# Side chains at the interface of a minibinder and a DUF7674 protein

A tryptophan sits toward one end of the binding site on this target, a DUF7674 family protein from Microbulbifer, next to a loop bearing leucine, valine and methionine. The binder is a helical miniprotein of 92 residues. Every structure here is predicted, and every binding outcome is inferred from those models without any measurement.

Target sequence: MDLDTFCRKIKETYPEISAKTDKVYDDYWNRLVQMEFSSYAWFESLANTLNSEMKKKVVADNYQALFKTISKEYELGESGVMNAIDVAFVENLFWQVQCDDAQPYWEVMPDNLKELYVGFHGQEPL

Starting binder sequence: SEKVRRLLLPLRPYFPEIRVEAQEILAEALAAQEEVAAQEEANKEIDKPAEGEAGRKGKRLRFKNTERAKMDLAYTRNLSLAIIETIDELLA

Predicted starting complex, target first:
Amino acid sequence: MDLDTFCRKIKETYPEISAKTDKVYDDYWNRLVQMEFSSYAWFESLANTLNSEMKKKVVADNYQALFKTISKEYELGESGVMNAIDVAFVENLFWQVQCDDAQPYWEVMPDNLKELYVGFHGQEPL
Amino acid sequence: SEKVRRLLLPLRPYFPEIRVEAQEILAEALAAQEEVAAQEEANKEIDKPAEGEAGRKGKRLRFKNTERAKMDLAYTRNLSLAIIETIDELLA
Repeated sequence: MDLDTFCRKIKETYPEISAKTDKVYDDYWNRLVQMEFSSYAWFESLANTLNSEMKKKVVADNYQALFKTISKEYELGESGVMNAIDVAFVENLFWQVQCDDAQPYWEVMPDNLKELYVGFHGQEPL
Repeated sequence: SEKVRRLLLPLRPYFPEIRVEAQEILAEALAAQEEVAAQEEANKEIDKPAEGEAGRKGKRLRFKNTERAKMDLAYTRNLSLAIIETIDELLA
């Protein structure tokens, strides 16, 4: 599926984390001026939202299904979706997250997403 | 844009300088948008499916994705324009 369709699917399937993500997105992009919506930028905001959840010690199992959905679409999606998952989402995961807080989320992440992370960062988020 | 107006009002003595800087930033953002568009077209040539799909299917493009740059530049353009327009309205 294309990126805009995938973004809508995530918002429909995972409304709670998506609402938190919408707030992060709007606080960054729409505070001073109005911007056209970007699904790519929204997936960056999803990563930042999950980083905040890690810092708040939200149980990682709450997001296992979300990670599996993203992992599956990485394998099946169009190049735009693959690129957004890789560069907008995975690249930004674990930013400024302490290793103890990151570890439970890393353990529930599917292998293909872990490979993307290590491929870019050169190491695990420990 | 009420938020931009509120931020600018205390700076009224500096409006001429702020307007010049905003115009320069706007010009740089527009030029950078052209560069990003050119890079995006160049990426399409490299990303084009070819007979050697084995080398492309298992590999990631090394070029930086232009999507974040497009958002950053659009934001900068919109903010610079809002500043210029707000200063012009307050001086009129």

Each variant carries replacements in the binder and is compared with the reference, the best design up to that point.

## Helix 3 and the target's tryptophan

The first variant combines Arg68→Lys and Tyr75→Asn in helix 3. Arg68 forms a salt bridge with target Glu44, hydrogen-bonds to target Tyr28 and lies against target Trp29, while Tyr75 covers target Trp29, Val33 and Met35. On this prediction, the pair would make binding much weaker, and the starting design remains the reference. The model finds no reliable placement for the binder. A small polar asparagine is probably a poor cover for this hydrophobic patch, although its effect cannot be separated from the lysine's.

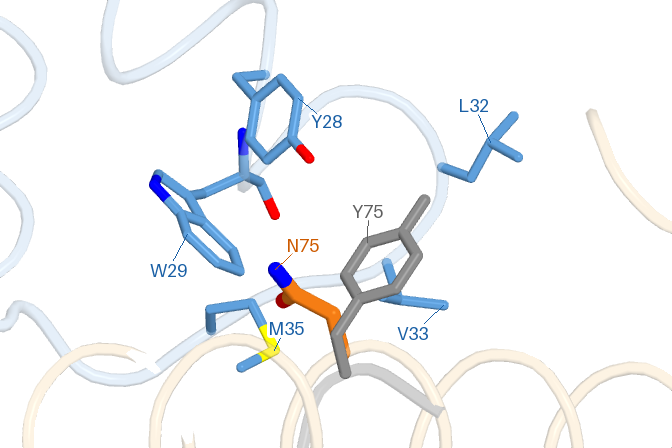
Tyr75→Asn is laid onto the earlier design's pose beside target Trp29, Val33 and Met35, with the old side chain gray, the new one orange and target residues blue. The close-ups each come from a single predicted structure, whose polar contacts are dashed; only those that persist from model to model count as bonds in the text.

## The flanks of the interface

Lys3→Gln in helix 1 comes with Asp47→Glu in helix 2. Lys3 hydrogen-bonds to the backbone of target Arg31, and Asp47 has no lasting contact. Once these replacements are introduced, the predicted interaction strengthens, and both are carried forward. Gln3 only grazes target Arg31 and Leu32, and Glu47 has no steady partner, but binder Lys64 gains a salt bridge with target Glu91. The benefit may therefore be indirect.

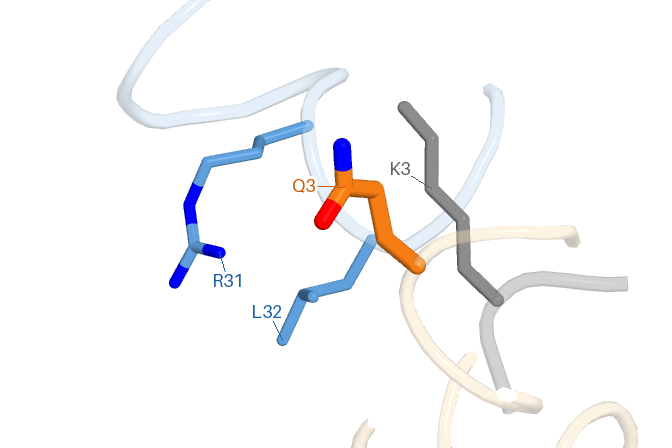
Lys3→Gln is shown beside target Arg31 and Leu32.

The next variant carries Pro49→Glu, Lys59→Tyr and Leu61→Glu. Of the old residues, only Lys59 reaches the target, brushing its Ser79. For this variant, the computed affinity improves, making it the new reference. Tyr59 skims target Asn83, and neither new glutamate makes a steady contact. Elsewhere, binder Glu47 now hydrogen-bonds to target Ser79 and Asn83, and binder Phe63 settles against target Tyr40, while binder Met71 leaves target Met35. Together the replacements may adjust how helices 2 and 3 meet the target.

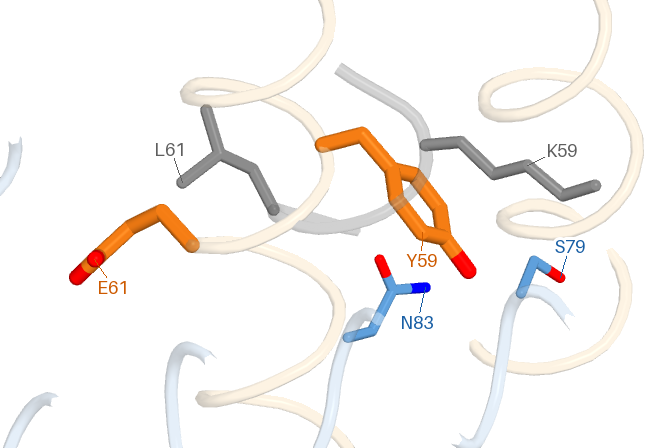
Lys59→Tyr and Leu61→Glu appear with target Ser79 and Asn83.

## Along the binding face of helix 3

Gln3→Glu, Phe63→Val and Arg68→Met are tried together. Gln3 grazes target Arg31 and Leu32, Phe63 rests on target Tyr40, Asn83 and Val87, and Arg68 pairs with target Glu44. This variant is expected to bind less tightly than the reference and is set aside. Glu3 gains a salt bridge with target Arg31, but Val63 scarcely reaches target Tyr40 and Met68 has no stable contact. Valine is plausibly too short to fill the ring's space, though it is not tested alone.

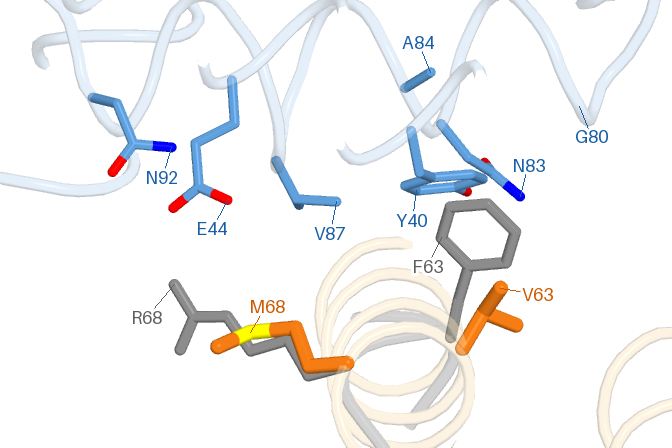
Phe63→Val and Arg68→Met are drawn with target Tyr40, Glu44, Asn83 and Val87.

Another variant joins Phe63→Met, Tyr75→Arg and Ala82→Arg. Phe63 sits against target Tyr40, Asn83 and Val87, Tyr75 covers the patch around target Trp29, and Ala82 just reaches target Val33. In the model, this combination appears to impair binding severely, and it is dropped. No dependable pose emerges, so new contacts cannot be read. A charge at position 75 is a likely liability, since burying it against hydrophobic side chains costs favorable interactions with water.

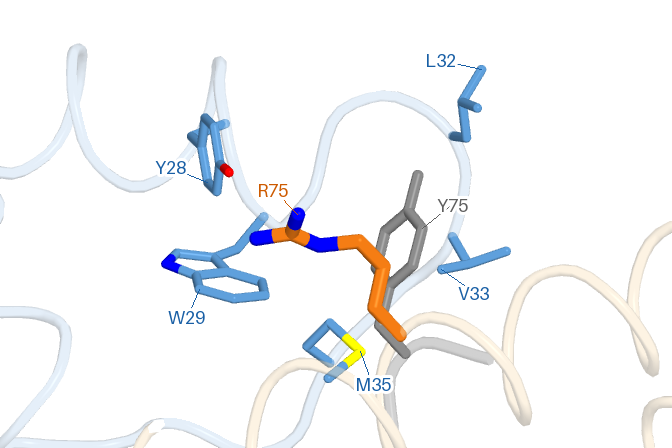
Tyr75→Arg is overlaid on the earlier design's pose near target Trp29, Val33 and Met35.

Met71→Ile and Tyr75→Leu alter the same region. Met71 contacts target Trp29, Ser38 and Ala41, and Tyr75 contacts target Trp29, Val33 and Met35. On this prediction, the pair would leave binding about the same, so the reference stands. Both new side chains lie against target Trp29 and Met35, and Ile71 also meets target Tyr40 and Ala41. Binder Arg60 gains a salt bridge with target Glu91. Set beside the asparagine and arginine variants, this suggests that position 75 needs hydrophobic bulk more than an aromatic ring.

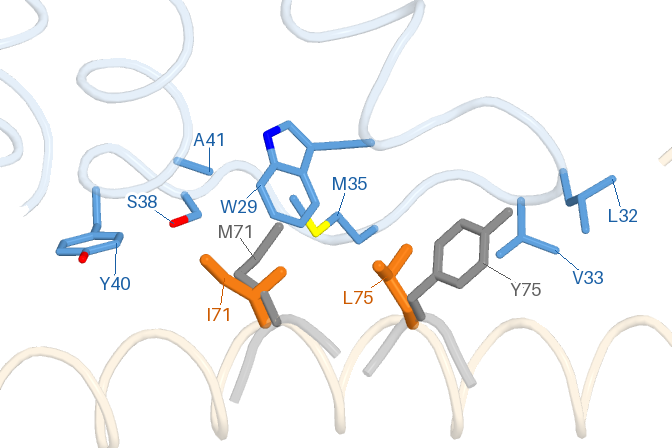
Met71→Ile and Tyr75→Leu are shown with target Trp29, Met35, Tyr40 and Ala41.

Lys64→Arg is made alone. Lys64 lies along target Val87 and forms a salt bridge with target Glu91. Once arginine is introduced, the modeled interaction weakens, and lysine stays. Arg64 keeps those contacts and adds target Phe120, while binder Tyr59 gains a hydrogen bond to target Asn83. The contacts do not explain the decline, which shows that preserving a charge and touching more residues need not improve a prediction.

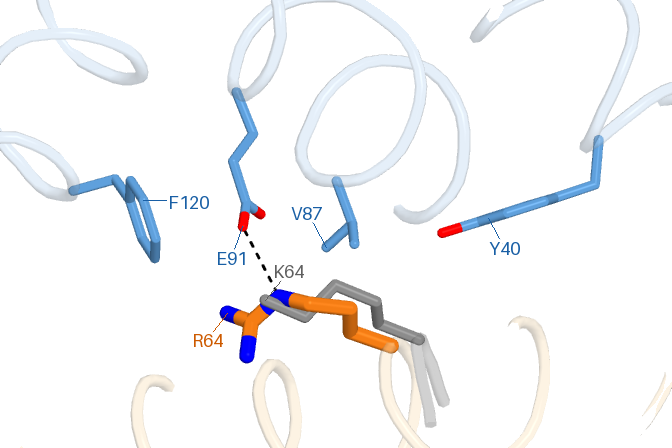
Lys64→Arg appears among target Val87, Glu91 and Phe120.

Phe63→Tyr, Met71→Pro and Asp72→Asn come next. Phe63 rests on target Tyr40, Asn83 and Val87, Met71 on target Trp29, Ser38 and Ala41, and Asp72 lightly touches target Trp29. For this variant, the predicted affinity holds roughly steady, and the reference is unchanged. Tyr63 preserves the ring's packing and hydrogen-bonds to the backbone of target Ala84. Pro71 and Asn72 both meet target Trp29. Pro71 also reaches target Met35, which binder Tyr75 and Asn78 release. The gains may offset these losses and the usual cost of proline in a helix.

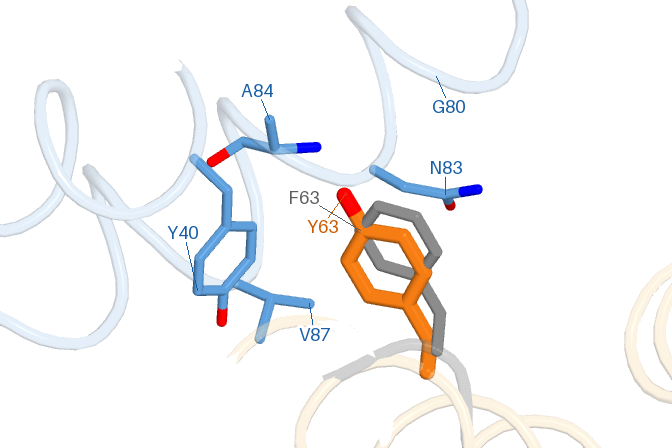
Phe63→Tyr is drawn with target Tyr40, Asn83, Ala84 and Val87.

## The target's hydrophobic loop

Ser1→Ala is paired with Leu79→Ala. Ser1 hydrogen-bonds to the backbone of target Leu32, and Leu79 leans on target Leu32 and Val33. By the computation, this variant should bind about as well as the reference, which is retained. Ala1 only brushes target Leu32, as Ala79 does target Val33. These peripheral contacts seem to contribute little.

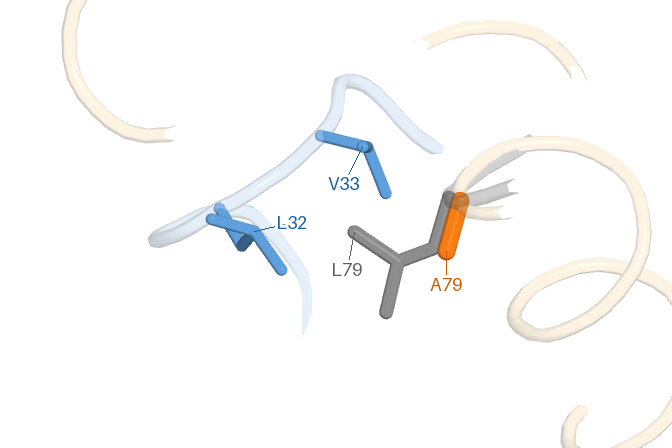
Leu79→Ala is shown beside target Leu32 and Val33.

## Around target Tyr40 and Asn83

Phe63→Val, Arg68→Thr and Ala74→Ile are combined. Phe63 fills the space by target Tyr40, Asn83 and Val87, Arg68 pairs with target Glu44, and Ala74 grazes target Met35. As modeled, the combination appears to impair binding greatly and is not kept. Ile74 gains packing against target Met35, but Val63 makes only glancing contact and Thr68 has no steady partner. Binder Glu47 loses its hydrogen bond to target Asn83, as in the earlier Val63 variant. Loss of the ring is again a plausible cause.

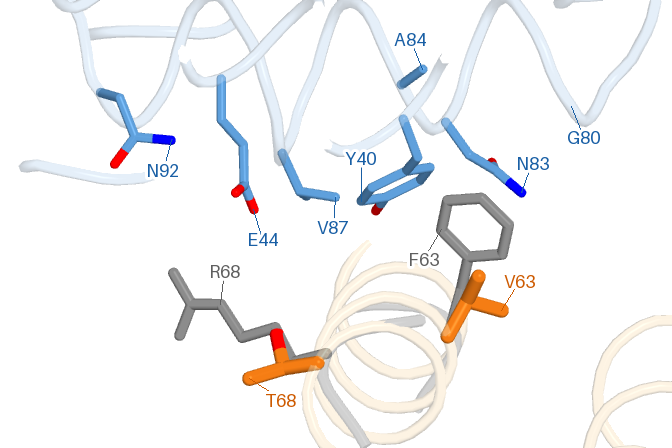
Phe63→Val and Arg68→Thr appear with target Tyr40, Glu44, Asn83 and Val87.

Leu7→Thr and Glu47→Arg accompany Phe63→Tyr. Leu7 skims target Leu32, Glu47 hydrogen-bonds to target Ser79 and Asn83, and Phe63 contacts target Tyr40, Asn83 and Val87. On this prediction, the replacements would make binding weaker, so the reference stays. Tyr63 holds the ring's contacts, whereas Arg47 loses the hydrogen bonds and Thr7 falls out of contact. Because tyrosine is tolerated in an earlier variant, Arg47 is a likelier cause, as its side chain cannot accept hydrogen bonds the way glutamate does.

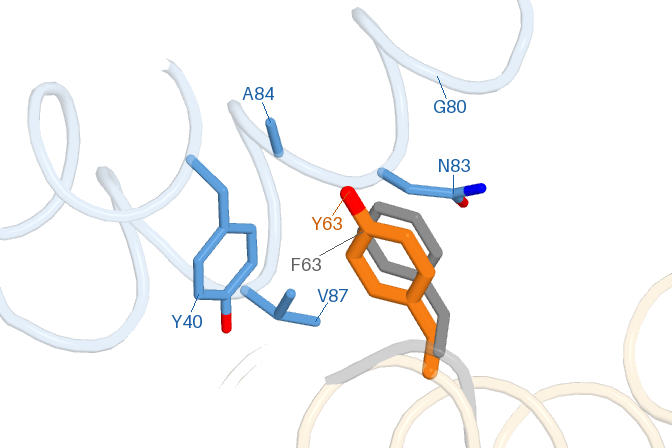
Phe63→Tyr is shown among target Tyr40, Asn83 and Val87.

## The binder's amino terminus and the opposite rim

Ser1→Met comes with Lys57→Ser. Both old residues hydrogen-bond to the target backbone, Ser1 at target Leu32 and Lys57 at target Gly119. Once the pair is introduced, the predicted interaction weakens sharply, and the variant is discarded. Met1 hardly reaches target Leu32, Ser57 has no stable contact, and binder Arg68 loses its salt bridge. Alanine is tolerated at position 1, so the loss of Lys57's reach and charge may matter more, although methionine's bulk could contribute.

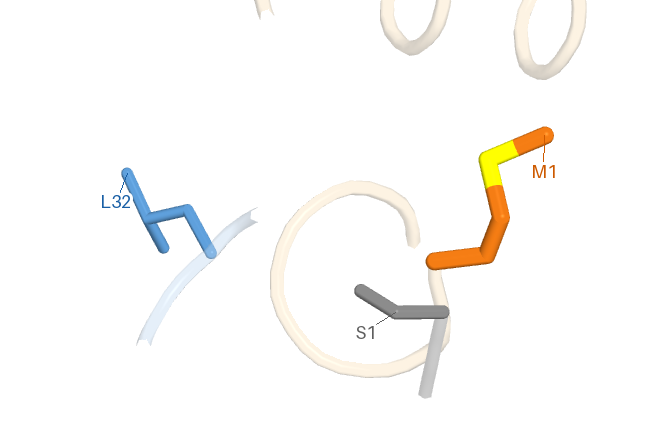
Ser1→Met is drawn beside target Leu32.

Val4→Leu and Tyr59→Ser replace residues in light contact with target Leu32 and Asn83, respectively. For this variant, the computed affinity declines steeply, leaving the reference in place. The new residues make similarly faint contacts. Binder Glu47, however, loses its hydrogen bonds to target Ser79 and Asn83, while binder Arg60 gains contacts with target Val87 and Glu91. Tyr59 may help position nearby polar groups, but the local contacts alone do not explain so large a drop.

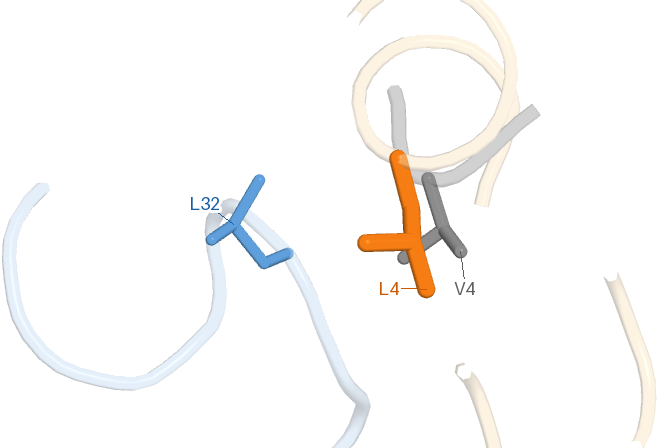
Val4→Leu appears next to target Leu32.

## Facing target Glu44 and Glu91

Arg68→Thr is now made alone, replacing the salt-bridge partner of target Glu44. This variant is predicted to bind more tightly than the reference and takes its place. Thr68 only grazes target Tyr40 and Glu44, and binder Met71 regains target Met35. The salt bridge may not repay the cost of ordering and desolvating a long arginine. The result also points to Val63, Ile74 or both as the source of the loss in the earlier Thr68 variant.

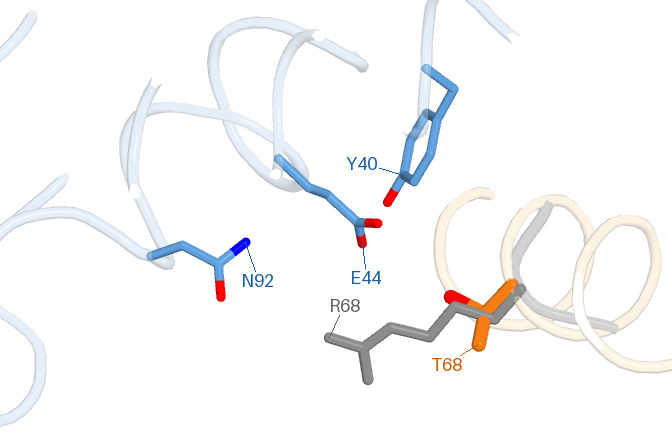
Arg68→Thr is shown with target Tyr40, Glu44 and Asn92.

Glu47→Asp, Phe63→Leu and Lys64→Arg each preserve charge or hydrophobic character. Glu47 bonds to target Ser79 and Asn83, Phe63 now lies on target Tyr40, Asn83, Ala84 and Val87, and Lys64 contacts target Val87 and Glu91. In the model, this set appears to impair binding heavily and is not adopted. Asp47 loses the hydrogen bonds, Leu63 misses target Ala84, and Arg64 keeps the salt bridge without the packing. Binder Arg60 also loses its hydrogen bonds to target Tyr74 and Asn83. Several mismatches of length and shape probably add up.

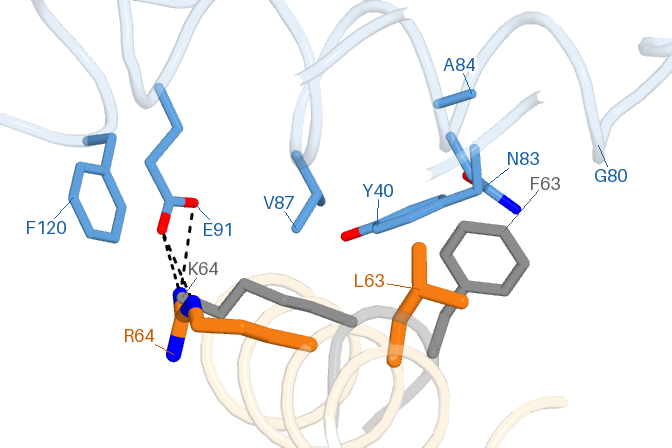
Phe63→Leu and Lys64→Arg are drawn with target Tyr40, Ala84, Val87 and Glu91.

Lys64→Asn is paired with Asp72→Glu. Lys64 runs past target Val87 to pair with target Glu91, and Asp72 brushes target Trp29. On this prediction, the pair would make binding far weaker, and neither is kept. Asn64 still touches target Val87 but forms no salt bridge, and Glu72 has no lasting contact. Binder Glu47 and Arg60 lose hydrogen bonds to target Asn83 and Tyr74, respectively. Removing the positive charge opposite target Glu91 is the likeliest cause.

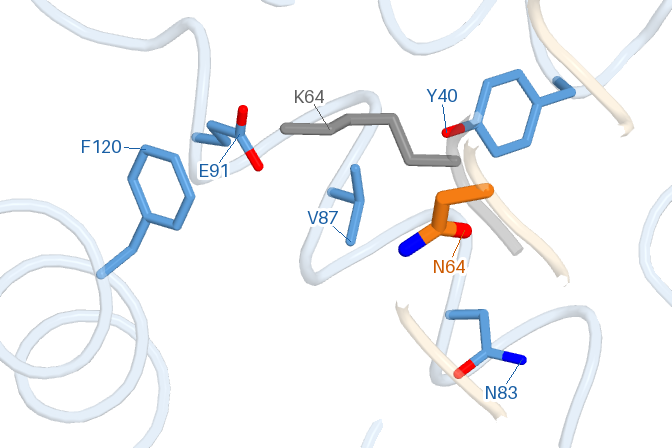
Lys64→Asn appears with target Val87, Glu91 and Phe120.

## The interface as a whole

The best design is the variant made by Arg68→Thr alone, which also inherits Lys3→Gln, Asp47→Glu, Pro49→Glu, Lys59→Tyr and Leu61→Glu. It is predicted to bind far more strongly than the starting design, with a confidently modeled interface.

Final binder sequence: SEQVRRLLLPLRPYFPEIRVEAQEILAEALAAQEEVAAQEEANKEIEKEAEGEAGRKGYRERFKNTETAKMDLAYTRNLSLAIIETIDELLA

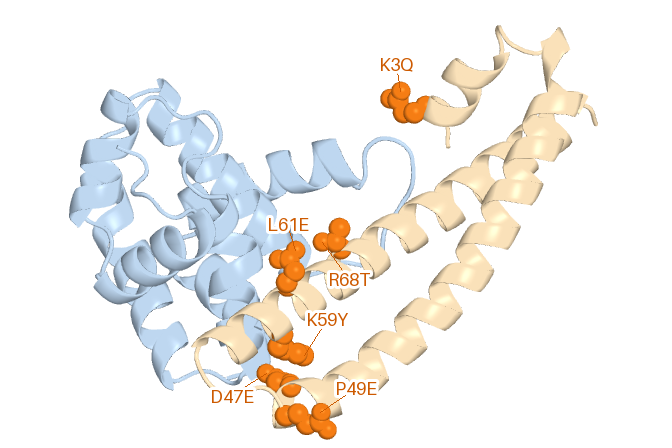
The final complex shows the target in pale blue and the binder in pale orange, with side chains that differ from the start as orange spheres.

The predictions favor a binder whose helix 3 covers two hydrophobic areas. Positions 71 and 75 suit nonpolar bulk against target Trp29 and Met35, with methionine and tyrosine doing about as well as isoleucine and leucine. Position 63 suits an aromatic ring against target Tyr40 and Val87. Around it, the favored polar residues are lysine at 64 for target Glu91 and glutamate at 47 for target Ser79 and Asn83. Binder Lys57 and Tyr59 seem worth keeping, while binder Arg60, which pairs with target Asp86, is untested. Threonine is favored over arginine at 68, and positions 1 and 79 tolerate alanine.

The predictions disfavor arginine at 64, a replacement tested alone. Less certainly, because the evidence comes from combined replacements, they disfavor asparagine at 64, asparagine or arginine at 75, a nonaromatic residue at 63, and a shorter or positively charged side chain at 47.